# Minibinder design against a DUF218 domain-containing protein

The target is a DUF218 domain-containing protein from Desulfobacterales.

Target sequence: MDIIIEITDILFATSLSPLLKPEKTDVIVVLGAAVWPGGIPSPSLRRRVLHAVELLQCGRSDVIIFSGGIGKNPPSEAQIMRQLAIEHGVSKDDIIIEEAAKSTFDSAVACSWIICENGWATALIVTDRYHLIRSAFLFRRFGIRVICSAPEDSGFGPRRWKWWYLYTREFLAFPWSIFRVYARKISDLQNKS

Starting binder sequence: QIERIAILFFKIESKMEQEDDIFEDVDDSDDDDSEDVRRDRRELFKLQFEIAEDLFALFLTIA

Backbone model:
């Protein structure tokens, strides 16, 4: 019941976001995507960064966290995102990188720690459209109030079978994310005893 | 039961990592009809079925 209500709230918020006045958040969080050989950002990674830079420049927040570790190809996704943002006029003083995360779950844990250490409570999450619901769910589990935004044309540009694959992957990853959250909370309770 | 949960945890993580690696290669390709892309597509959906089976087993083990 609580999970269904939460998903409905996330869907409502993401569906109405373009129709509502922009809400300022304490921080923008950009979730990583593939880095191609030679340190080249994938098209998805590039779209996410440029979208977040636009949001920052429009005053949606004063700080960006780039989160993403080393996937198949070095350097870390966070480092590439930072470099790209600086090239587009973002001051390095406005950027925090998190480059240990290997999954969306890890990003939520690490970024929530950074957010809490800075006394922040609200985040604007930037990722592709197909990934918004699970990303918002995970950050909300760690006490962060979230607003979501996806780059234009995100999640609907892949060829038909790739699109189907990405959404079915999200469908399977959601129960896995739920398990990861509960397993961590159980572990945290045992350690405090 | 805890040992089985741990085994399933690592299986699911490993397969999701394999998915990401394969999809990155396929996403980089311009030719949907090449034999390499068709092979990788089959492997991606095979991995999804295997992950679904492992998730089902995991939730049965917990229940």
């Amino acid at each position: 019941m609580d999970i269904i209500i939460e998903i409905t709230d996330i869907l409502f918020a993401t569906s109405l976001s373009p129709l509502l006045k922009p809400e300022k958040t304490d921080v923008i969080v950009v979730l990583g995507a593939a880095v191609w050989p030679g340190g080249i950002p994938s098209p998805s990674l590039r779209r996410r960064v440029l979208h977040a830079v636009e949001l920052l420049q429009c005053g949606r927040s004063d700080v960006i966290i780039f989160s993403g570790g080393i996937g198949k190809n070095p350097p870390s996704e966070a480092q590439i995102m930072r470099q790209l943002a600086i090239e587009h006029g973002v001051s390095k003083d406005d950027i925090i990188i998190e480059e240990a995360a290997k999954s969306t779950f890890d990003s939520a844990v690490a970024c929530s720690w950074i957010i809490c250490e800075n006394g922040w409570a609200t985040a604007l999450i930037v990722t592709d459209r197909y990934h918004l619901i699970r990303s918002a769910f995970l950050f909300r589990r760690f006490g962060i109030r979230v607003i979501c935004s996806a780059p234009e044309d995100s999640g609907f540009g892949p060829r038909r079978w790739k699109w189907w694959y990405l959404y079915t992957r999200e469908f399977l990853a959601f129960p896995w994310s739920i398990f990861r959250v509960y397993a961590r909370k159980i572990s945290d309770l045992q350690n405090k005893s | 039961q805890i040992e089985r949960i741990a085994i399933l945890f690592f299986k699911i993580e490993s397969k999701m990592e394999q998915e990401d690696d394969i999809f990155e290669d396929v996403d980089d390709s311009d030719d949907d009809d090449s034999e390499d892309v068709r092979r990788d597509r089959r492997e991606l959906f095979k991995l999804q079925f295997e992950i679904a089976e492992d998730l089902f087993a995991l939730f049965l083990t917990i229940a």

Every structure described here, and every gain, loss or lack of change, is a computed estimate rather than a measurement.

## The target surface from W161 to P175

The first candidate combines F23V and L44I, and the modelled interaction gets much weaker. In the binder's first helix, F23 lies against target K162, Y165 and L166, whereas valine reaches only Y165. In the second helix, isoleucine at 44 keeps the leucine's contacts with target W161 and Y165. Losing the broad ring is the likelier cause, though neither substitution is tested alone.

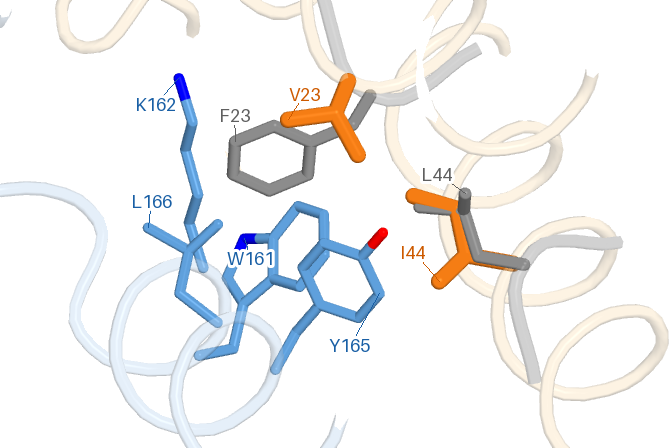
F23V and L44I beside target W161, K162, Y165 and L166, with old side chains in gray, new ones in orange and target residues in blue. These views use one predicted model apiece and draw its polar contacts as dashes; the text goes by what most predictions agree on, which may be fewer bonds.

With F23L and F45Y, the design is expected to be a much weaker binder. Both original phenylalanines touch target Y165, and binder F45 also meets target W164. Leucine gives up a flat ring and tyrosine adds a polar hydroxyl, but the candidate cannot be placed reliably, so neither effect can be traced.

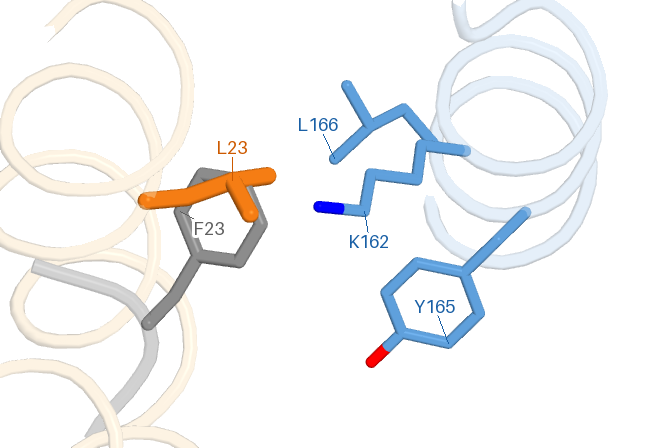
F23L with target K162, Y165 and L166.

Pairing D20S with L44F is expected to hurt greatly. Serine removes the charge that binder D20 offers target R169, while phenylalanine may crowd the leucine's place against target W161 and Y165. No dependable bound structure emerges to distinguish these possibilities.

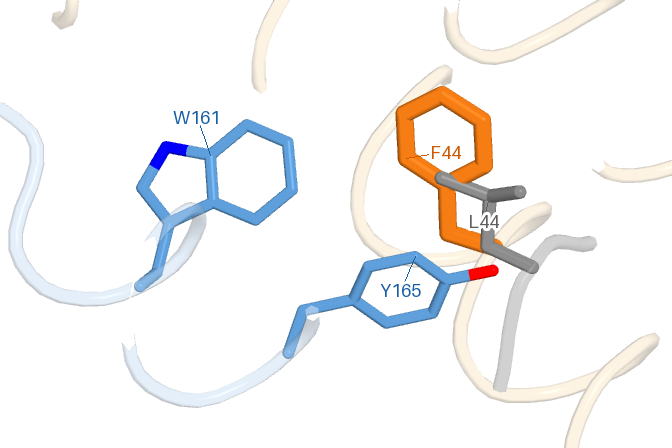
L44F with target W161 and Y165.

F59Y leaves the modelled interaction about the same. Binder F59, late in the second helix, rests against target P175, while tyrosine finds no consistent partner. That contact therefore seems to contribute little. The starting design remains the parent sequence.

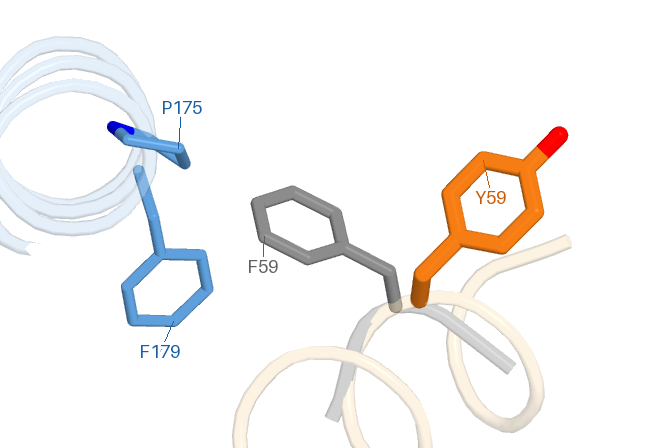
F59Y near target P175 and F179.

## The flanks at W36, F179 and R159

D28Y is expected to help, and this candidate becomes the parent sequence. At the end of the binder's first helix, aspartate only grazes target W36, but tyrosine settles against both W36 and P37. Tryptophan and proline offer ring surfaces that suit an aromatic partner, which plausibly outweighs a lost backbone hydrogen bond between binder V26 and target K162.

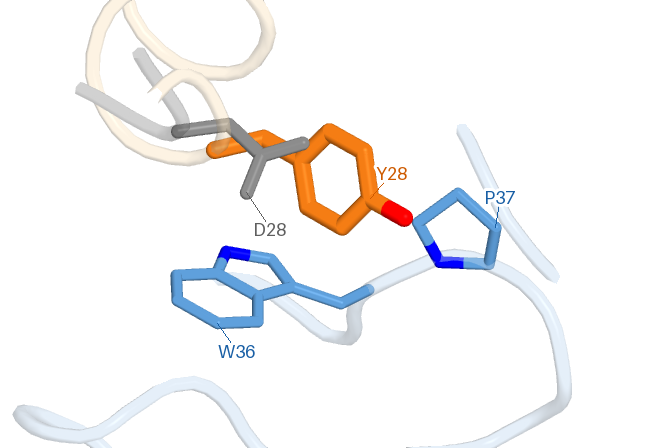
D28Y beside target W36 and P37.

The predicted effect of F9Y is neutral. Binder F9, early in the first helix, touches target W176, F179 and R180. Tyrosine keeps the aromatic partners and lets go of R180, suggesting that this contact is dispensable.

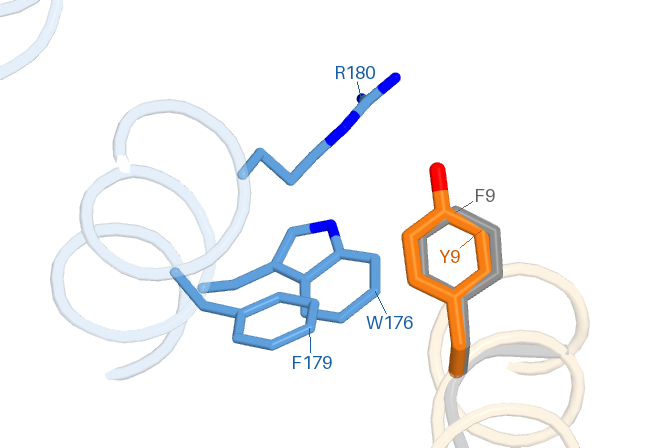
F9Y with target W176, F179 and R180.

S29W makes the modelled interaction much weaker. The serine, in the loop between the binder's helices, has no regular partner, while tryptophan reaches target W161 and K162. Elsewhere, binder D25 loses its salt bridge to target K72, and binder E24 loses its hydrogen bond to target N73 and approaches the like-charged target E77. The bulky ring seems to shift the binder at a cost that new backbone hydrogen bonds with K72 do not repay.

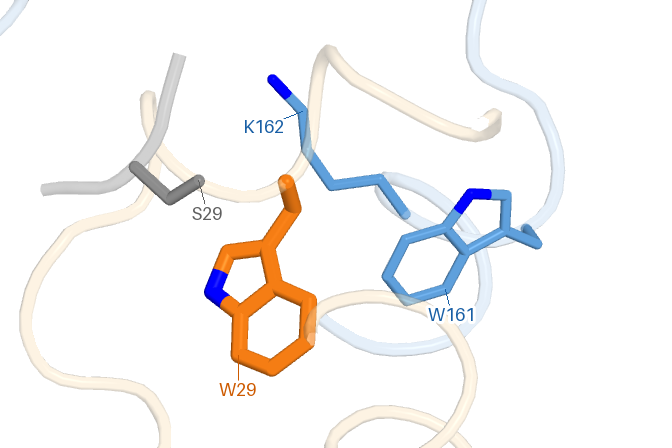
S29W with target W161 and K162, the old binder laid onto the new pose.

A candidate carrying D20Q and S29W is expected to be a much weaker binder. Glutamine replaces the salt bridge to target R169 with a hydrogen bond, and position 29 makes a backbone hydrogen bond to target R159. Binder E24 again leaves target N73 and nears target E77. Since S29W is damaging alone, the cost of D20Q remains unknown.

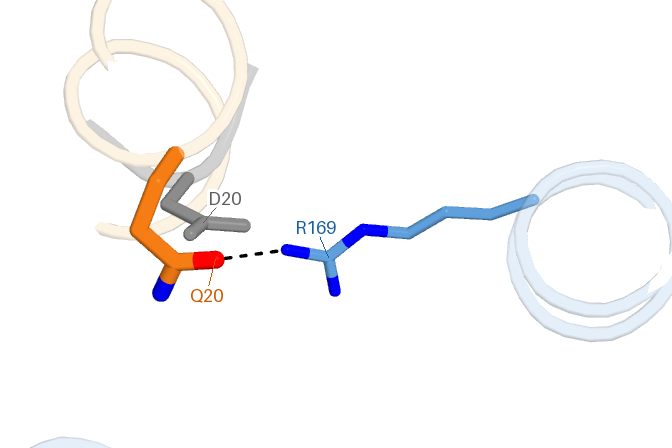
D20Q with target R169.

## W176 and the target's loops

I12T is expected to hurt severely. Binder I12, in the first helix, sits against target W176, and with threonine there is no reliable placement of the binder. A smaller, polar side chain probably makes a poor cover for the hydrophobic indole ring.

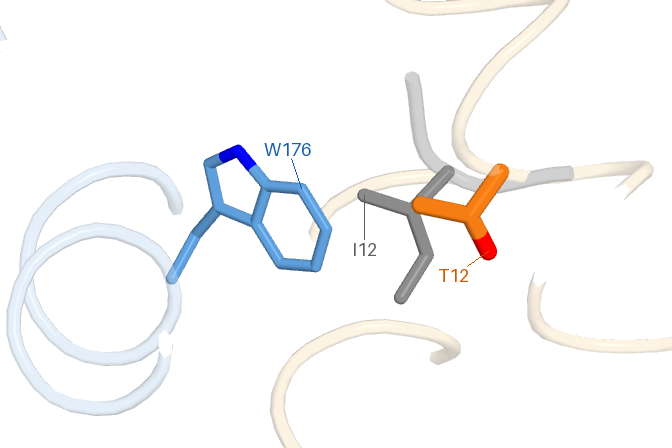
I12T with target W176, the variant laid onto the earlier design's pose.

With E24D, the modelled interaction gets weaker. From the first helix, glutamate lies along target A34 and K72 and hydrogen bonds to N73. Aspartate has the same charge but is one methylene shorter, so it only brushes A34 and K72 and misses N73. Reach appears to matter here.

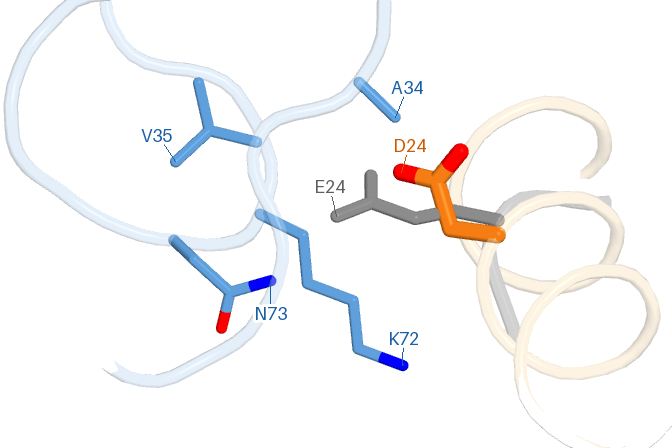
E24D among target A34, V35, K72 and N73.

The I12V candidate is expected to be a weaker binder. Valine still touches target W176, so the contacts alone do not explain the decline, though it presumably buries less of the ring. It costs less than the similarly sized threonine, suggesting that position 12 needs both bulk and a nonpolar surface.

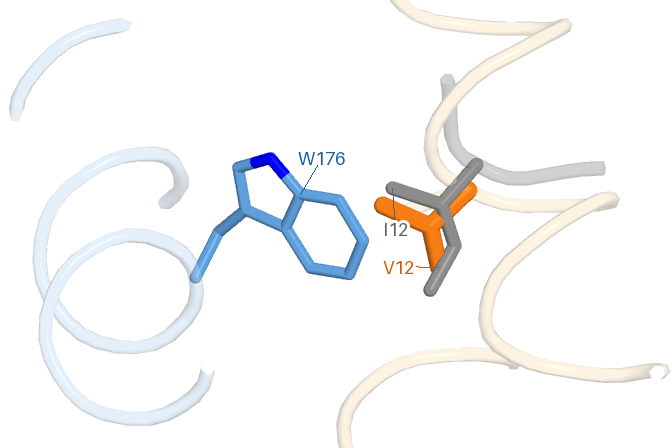
I12V with target W176.

Together, E13D and Y28S make the modelled interaction much weaker. Binder E13, in the first helix, only skims target R180 in the parent sequence, and aspartate instead hydrogen bonds to target W176. Serine at 28 retains target W36 but loses P37. Hydrogen bonds from binder E24 to target N73 and from binder Q48 to target T168 also disappear. Removing the helpful tyrosine probably contributes, but its share cannot be separated.

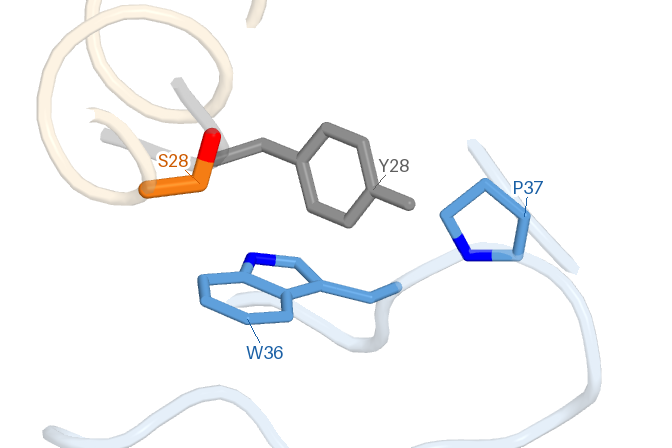
Y28S beside target W36 and P37.

D32Y is expected to hurt greatly. Binder D32 sits in the connecting loop against target R159, and the tyrosine candidate has no trustworthy bound arrangement. Either added bulk or lost negative charge could be responsible.

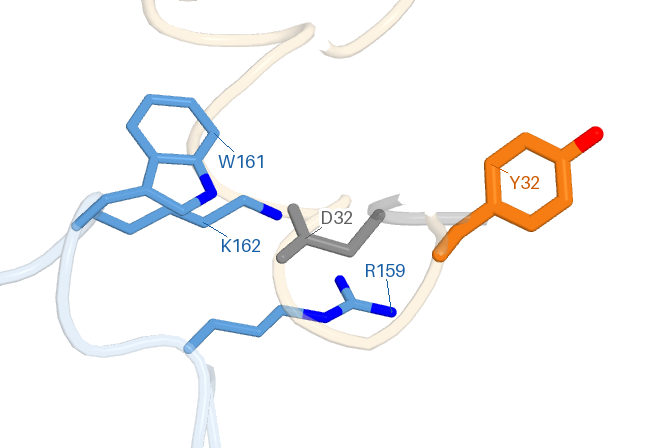
D32Y with target R159, W161 and K162, the variant laid onto the earlier design's pose.

With D32N, the modelled interaction gets much weaker, and the binder's placement is again uncertain. Asparagine is almost the size of aspartate, so bulk cannot explain both results. The likelier requirement is a carboxylate, whether to complement target R159 or to shape the binder's own loop.

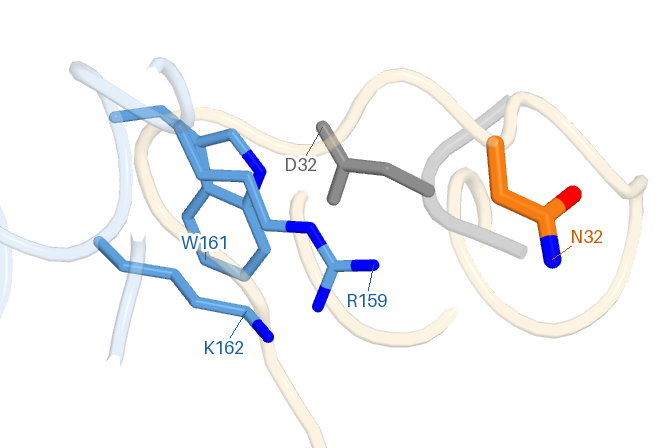
D32N with target R159, W161 and K162, the variant laid onto the earlier design's pose.

## The helical face from F179 back to W161

F9V is expected to make little difference. Valine keeps the contacts with target W176 and F179 and drops R180, just as tyrosine does. Binder position 9 apparently needs no ring, although the parent sequence stays as it is.

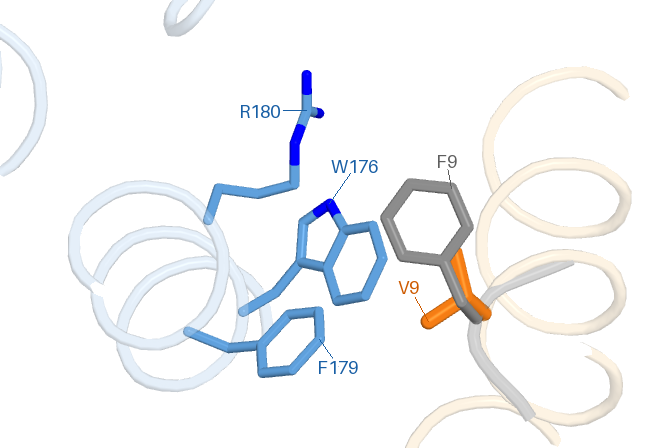
F9V with target W176, F179 and R180.

Combining L55P and F59E gives what is expected to be a much weaker binder. In the parent sequence, L55 lies against target L172 and W176, and F59 against target P175. Proline may disrupt the second helix, while glutamate brings charge to a nonpolar patch. Without a credible bound structure, both explanations remain tentative.

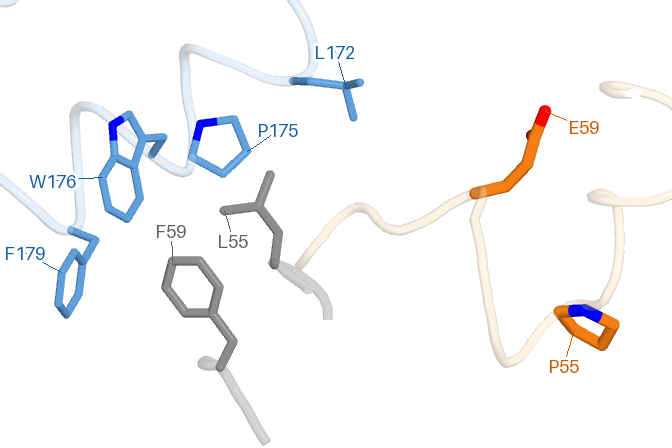
L55P and F59E with target L172, P175, W176 and F179, the variant laid onto the earlier design's pose.

With F9A and V26A, the modelled interaction gets stronger, and both join D28Y in the parent sequence. Binder A9 still meets target W176 and F179, though not R180, and binder A26 keeps the valine's contact with target W161. Binder I5 now reaches target F179 as well. Small, helix-favoring alanines may let the first helix seat more closely, but neither substitution can be credited alone.

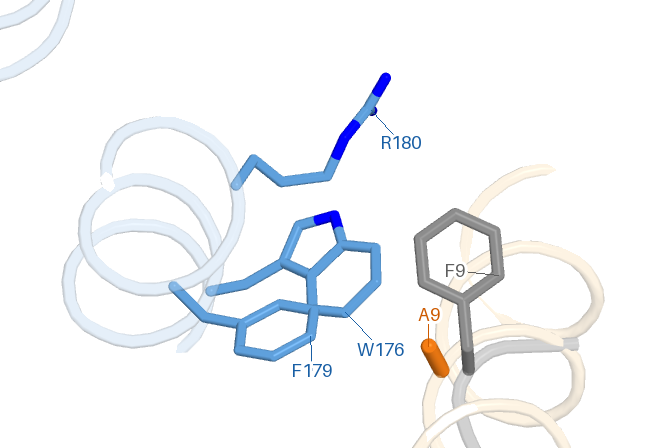
F9A with target W176, F179 and R180.

D20P with A26F is expected to hurt substantially. Proline trades the salt bridge to target R169 for a backbone hydrogen bond and a contact with target Y165. Position 26 leaves target W161 and makes a backbone hydrogen bond to K162. Binder E19 and F23 both lose their packing against Y165, while binder D21 and I22 gain contacts. This suggests a rearranged first helix, which either the proline or the large ring could cause.

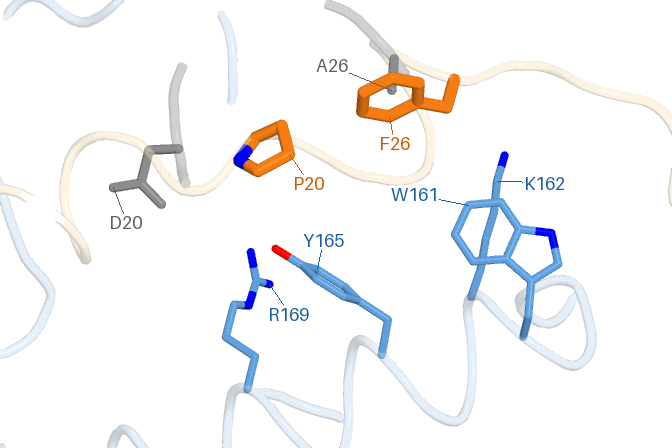
A26F and D20P with target W161, K162, Y165 and R169.

## The interface as a whole

The best design carries F9A, V26A and D28Y. It has a confidently predicted interface and is expected to be a much stronger binder than the starting design.

Final binder sequence: QIERIAILAFKIESKMEQEDDIFEDADYSDDDDSEDVRRDRRELFKLQFEIAEDLFALFLTIA

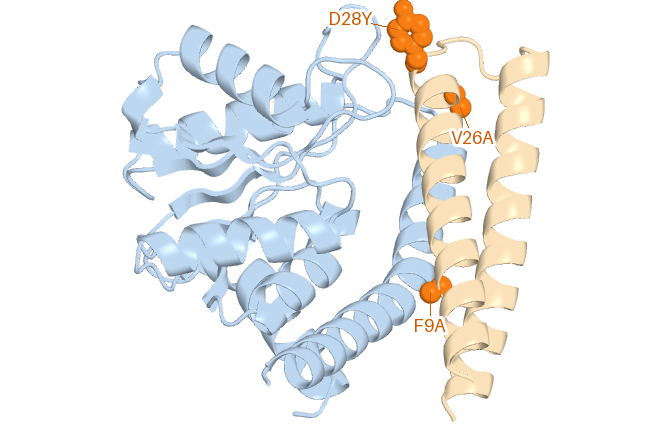
The final complex, with the target in pale blue, the binder in pale orange and the side chains that differ from the start as orange spheres.

The predictions favor nonpolar cover for the target's helical face. The clearest case is binder I12 against target W176, where smaller or more polar replacements hurt. Binder F23 and L44 around target Y165, and binder L55 against target L172 and W176, also look worth keeping, though the evidence comes from paired substitutions. Alanines at binder positions 9 and 26 are favored together, and position 59 tolerates tyrosine.

Around that core, the predictions favor an aromatic ring at binder position 28 for target W36 and P37, the full length of glutamate at 24 for target K72 and N73, and aspartate at 32 beside target R159. Binder E19 and D20 complement target R169, although their individual contributions are untested. The changes to avoid are shortening binder E24, neutralizing D32, putting tryptophan at 29 and, less certainly, introducing proline into either helix.